The starting design is an antibody Fv that sits against helices and loops of its target, 2-amino-4-hydroxy-6-hydroxymethyldihydropteridine pyrophosphokinase from Prevotellaceae. All structures and binding changes described here are computed, and none is confirmed by measurement.

Target sequence: MKSKRVKIVIALGSNVDQEAHIQKAKKWLEATFEDMTFGTSLWTEPIGLSSDKFLNTLGVGYTNVNMERTLLAIKNIERKCGRRVAGSRKGIIAVDIDLLLFDSERLHETDWNRGYVKNLLQQLGVSID

Starting design: VH: QVQLVQSGAEVKKPGASVKVSCKASGYTFTSRLIHWVRQAPGQGLEWMGYINPKSGDTKYNEKFKGKATMTSDTSASTAYMELSSLRSDDTAVYYCARGDKNSPLALAYWGQGTTVTVSS VL: DIVMTQSPSTLSASVGDRVTITCKASQSISTDLAWYQQKPGKAPKLLISDASNLQSGVPSRFSGSGSGTEFTLTISSLQPDDFATYFCQQNYDLSFTFGQGTKLEIK

Binder residues carry the prefix H: (heavy chain) or L: (light chain), and target residues carry none. Numbering runs sequentially along each chain.

H:L33, H:L105 and H:P104 rest on the helical residues A31 and T32, while L:L94 lies against K27 and W28. Along the adjoining acidic loop, H:R32 and H:K54 form salt bridges with E34 and D35 respectively. L:D32 and L:Y92 meet K80.

## Step 1: H:S31T + H:R32Y + H:Y50A + L:D93Q

The prediction for H:S31T + H:R32Y + H:Y50A + L:D93Q is that binding falls sharply, so the starting design stays. Originally, H:S31 shares a backbone hydrogen bond with D35, H:R32 pairs with E34, and H:Y50 and L:D93 graze K27 and W28 respectively. Tyrosine cannot preserve the salt bridge, but the variant cannot be placed reliably, and no single mutation can be blamed.

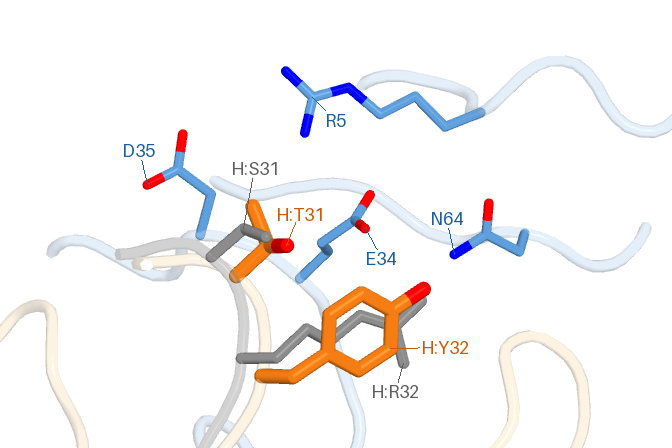
H:S31T + H:R32Y laid onto the earlier pose near R5, E34, D35 and N64, with old side chains gray, new ones orange and target residues blue. Each close-up shows one of several predicted models, with close polar atoms joined by dashes; the text follows the consensus of the predictions, so the two can differ.

## Step 2: H:S55N

For H:S55N, the predicted outcome is a gain of affinity. This CDR-H2 serine has no stable contact, whereas the longer asparagine just reaches E30. Elsewhere, L:Y92 gains a hydrogen bond to R79, so part of the benefit may be indirect. The mutation is carried forward.

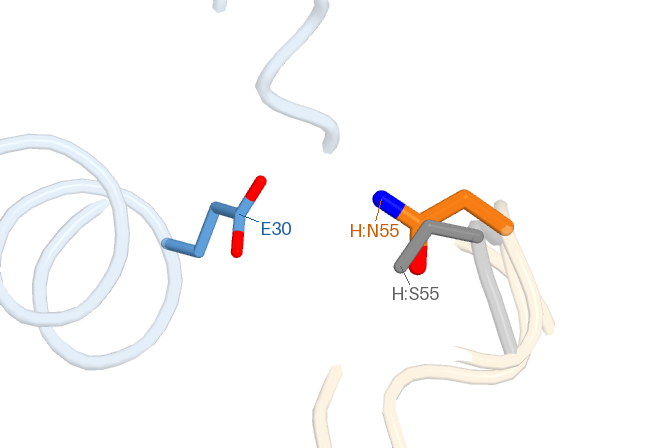
H:S55N beside target residue E30.

## Step 3: L:Y92E

The binder with L:Y92E should bind more avidly than the best design so far. In CDR-L3, tyrosine hydrogen-bonds to R79 and, through its backbone, to K80. Glutamate still lies against K80 and forms a salt bridge with R79, suggesting that this basic patch rewards a negative charge. H:N102 also settles against V65. The mutation is kept.

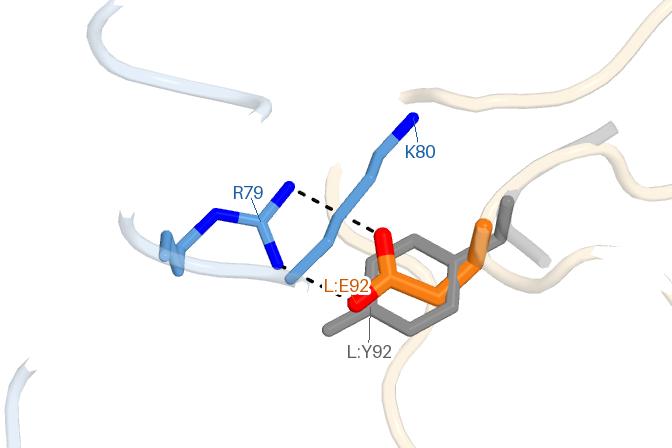
L:Y92E with target residues R79 and K80.

## Step 4: H:R32K

The call for H:R32K is that predicted binding stays flat. Lysine reproduces the packing and salt bridge with E34, so either cation appears to serve in this part of CDR-H1. Next door, H:S31 trades its backbone bond to D35 for contact with E34. Arginine stays.

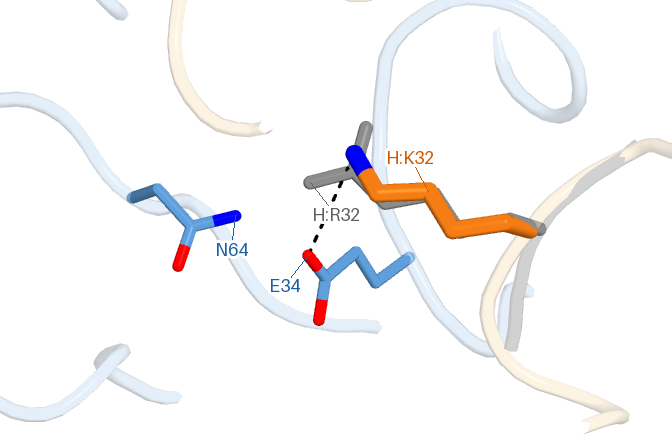
H:R32K near target residues E34 and N64.

## Step 5: H:L33R

For H:L33R, a loss of affinity is predicted. Arginine keeps leucine's contact with A31 and adds a salt bridge to E30 and a hydrogen bond to the K27 backbone, while further hydrogen bonds appear elsewhere. These gains do not explain the loss; confining a long, charged side chain against the helix may cost more than they return. The mutation is dropped.

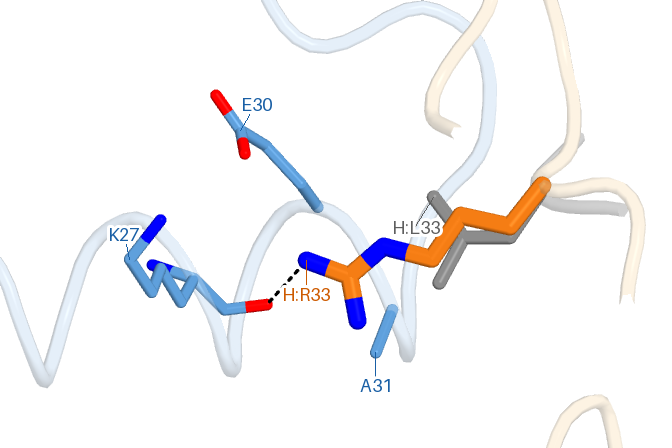
H:L33R with target residues K27, E30 and A31.

## Step 6: H:L33H + H:K54H + L:S30Y + L:N91Y

With H:L33H + H:K54H + L:S30Y + L:N91Y, the binder is expected to bind more tightly than the best design so far. H:H33 covers E30 as well as A31. H:H54 gives up lysine's salt bridge but stays against D35, hydrogen-bonding to T37 and the M36 backbone. H:S31 now touches E34 and exchanges its backbone-to-backbone bond with D35 for another hydrogen bond to that residue.

In CDR-L1, where serine only brushes R79, L:Y30 lies against it and hydrogen-bonds to R83. L:Y91 retains asparagine's backbone bond to K80. Rings that combine packing with hydrogen bonding plausibly suit these polar surfaces, although the credit cannot be divided. All four mutations are carried forward.

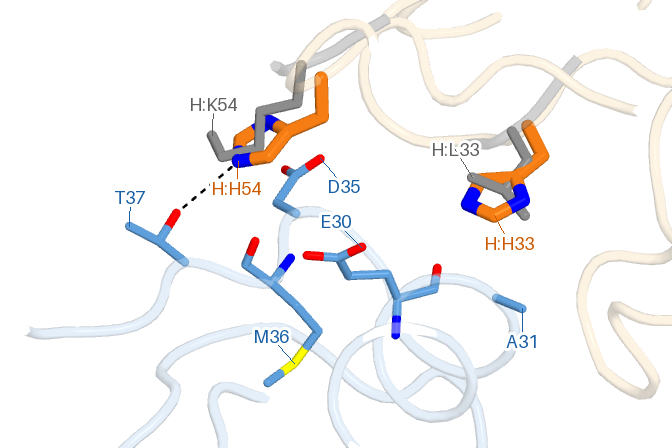
H:K54H + H:L33H with target residues E30, A31, D35, M36 and T37.

## Step 7: H:N102R

Computed binding is flat for H:N102R. Both side chains rest on V65 from CDR-H3, and the added charge finds no partner. Asparagine is retained.

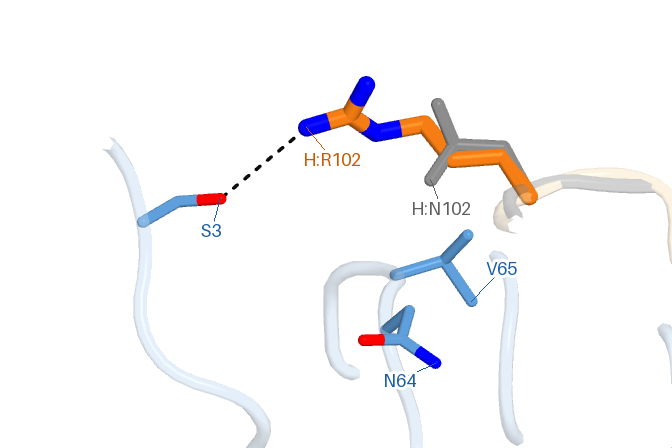
H:N102R near target residues S3, N64 and V65.

## Step 8: H:K101S

For H:K101S, the predicted outcome is no change in affinity. Serine contacts N64 as lysine does, which suggests that neither length nor charge matters much at this CDR-H3 position. Lysine stays.

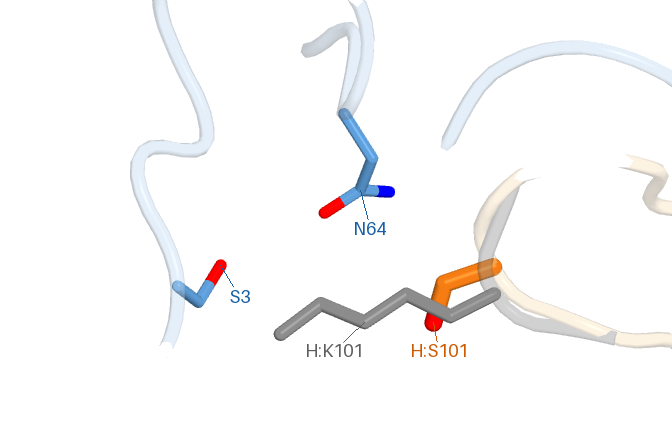
H:K101S near target residues S3 and N64.

## Step 9: H:S31Y

The binder with H:S31Y is expected to bind less avidly than the best design so far. Tyrosine spreads over R5, E34 and D35 but loses serine's hydrogen bond to D35. The broader contact apparently fails to replace a small, well-placed polar group, and serine is kept.

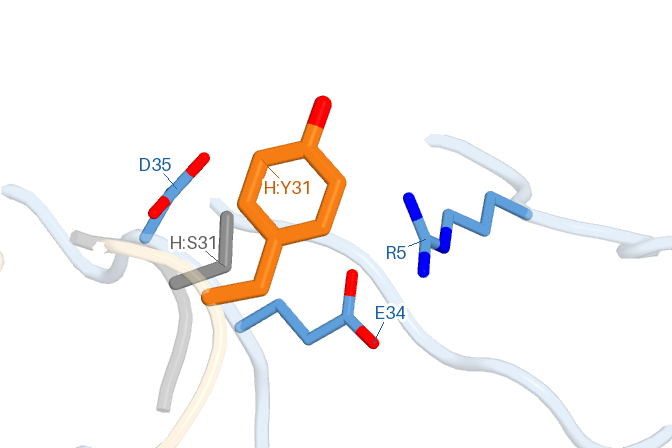
H:S31Y with target residues R5, E34 and D35.

## Step 10: H:S103A

The prediction for H:S103A is that binding holds level. Neither residue makes a lasting contact with the target, so the hydroxyl seems dispensable. The mutation is not adopted.

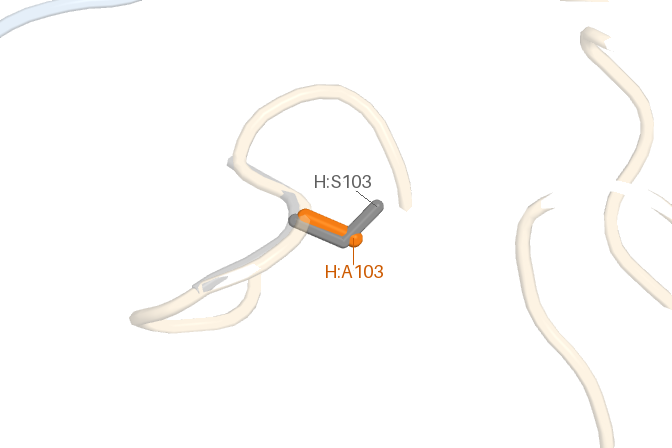
H:S103A, with no target residue close enough to be drawn.

## Step 11: H:S31M + H:Y50H + H:L105D + L:E92D

For H:S31M + H:Y50H + H:L105D + L:E92D, a large loss of affinity is predicted, and the set is discarded. No dependable pose emerges, leaving only the old contacts to interpret. Methionine removes the serine hydroxyl beside D35, histidine replaces a tyrosine that skims K27, and L:D92 shortens the acid that reaches R79. H:D105 puts a charge where leucine covers W28 and A31, a plausible penalty that is not tested alone.

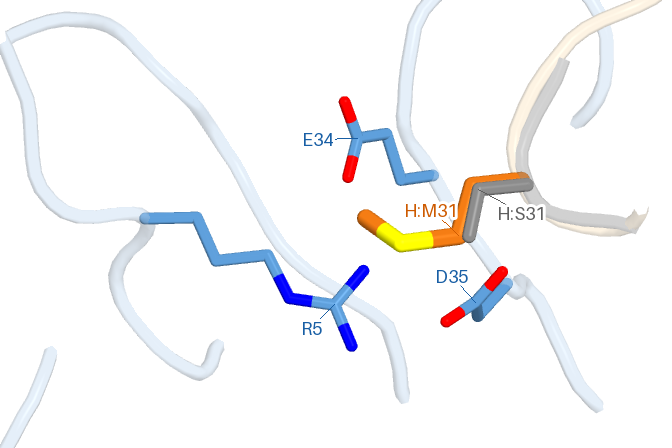
H:S31M laid onto the earlier pose near target residues R5, E34 and D35.

## Step 12: H:N102S + H:L105F + L:Y30W + L:L94T

With H:N102S + H:L105F + L:Y30W + L:L94T, modelled binding is far weaker than that of the best design so far. H:F105 still covers W28 and A31, but H:S102 loosens from V65, L:W30 lacks tyrosine's hydrogen bond to R83, and L:T94 keeps W28 while losing K27. Hydrogen bonds from H:S31 to D35 and H:N55 to E30 also disappear, as does the packing of L:E92 against K80. The losses span the interface and cannot be assigned to one mutation. None is kept.

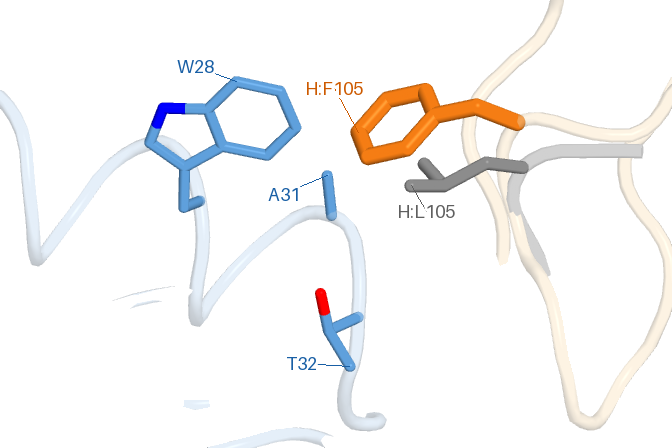
H:L105F with target residues W28, A31 and T32.

## Step 13: H:Y50H

For H:Y50H alone, predicted binding is flat. The faint contact with K27 vanishes, while L:E92 gains a salt bridge and a backbone hydrogen bond to K80. This mutation by itself is therefore unlikely to explain the loss in step 11. Tyrosine stays.

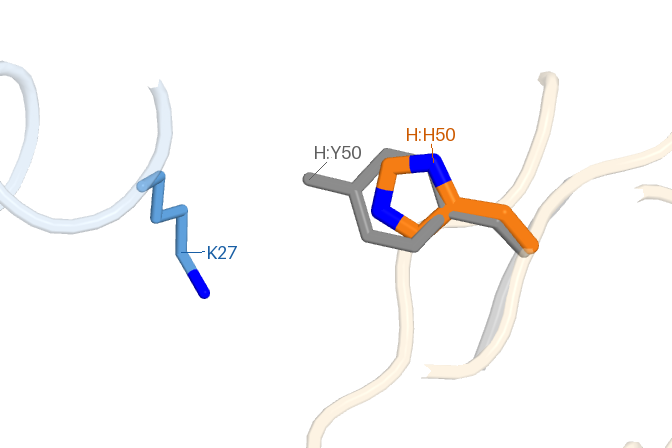
H:Y50H near target residue K27.

## Step 14: H:H33K

The predicted outcome of H:H33K is a large loss of affinity. Histidine rests on E30 and A31, whereas the lysine variant has no trustworthy placement. Together with the arginine result, this suggests that the site disfavors long cations despite the nearby E30. Histidine is retained.

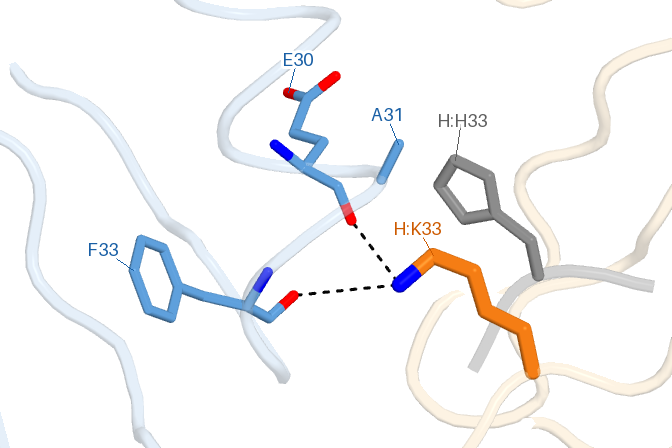
H:H33K with target residues E30, A31 and F33.

## Step 15: L:S56D

The binder with L:S56D is expected to bind about as avidly as the best design so far. This CDR-L2 position has no persistent contact with either side chain, and the mutation is left out.

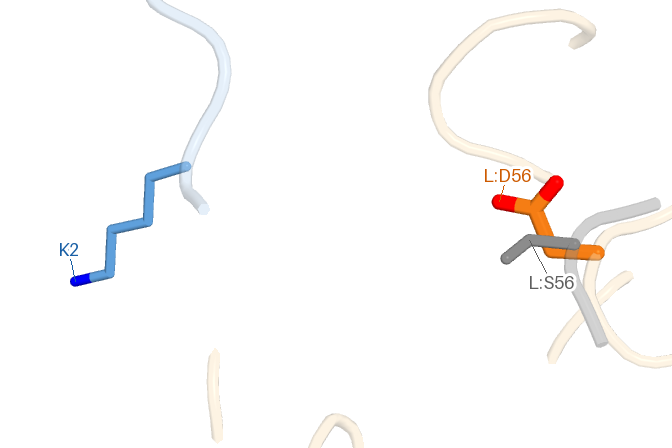
L:S56D near target residue K2.

## What the target favors

The best design overall comes from step 6 and carries H:L33H + H:K54H + H:S55N + L:S30Y + L:N91Y + L:Y92E. It is predicted to bind far better than the starting design, with a confidently modelled interface.

Final design: VH: QVQLVQSGAEVKKPGASVKVSCKASGYTFTSRHIHWVRQAPGQGLEWMGYINPHNGDTKYNEKFKGKATMTSDTSASTAYMELSSLRSDDTAVYYCARGDKNSPLALAYWGQGTTVTVSS VL: DIVMTQSPSTLSASVGDRVTITCKASQSIYTDLAWYQQKPGKAPKLLISDASNLQSGVPSRFSGSGSGTEFTLTISSLQPDDFATYFCQQYEDLSFTFGQGTKLEIK

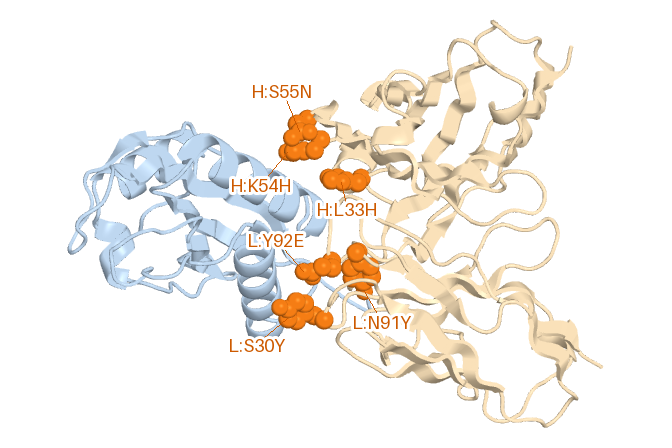
The final complex, with the target pale blue, the binder pale orange and side chains that differ from the start as orange spheres.

On the helix spanning K27 to T32, the predictions favor a design with nonpolar packing from H:P104, H:L105 and L:L94, histidine at H:33, and an amide at H:55 to bond with E30. Along the loop from E34 to T37, they favor a small polar residue at H:31, a cation at H:32 and a hydrogen-bonding histidine at H:54. The basic patch of R79, K80 and R83 is best met by acids at L:32 and L:92 and tyrosine at L:30. The new histidines and tyrosines are supported only as a group, and H:P104 and L:D32 only by their contacts.

The predictions argue against arginine or lysine at H:33 and a bulky ring at H:31. They also caution against combinations that disturb the leucines at H:105 and L:94. The single mutations tried at H:50, H:101, H:102, H:103 and L:56 make little difference, and extra contacts alone do not ensure better predicted binding.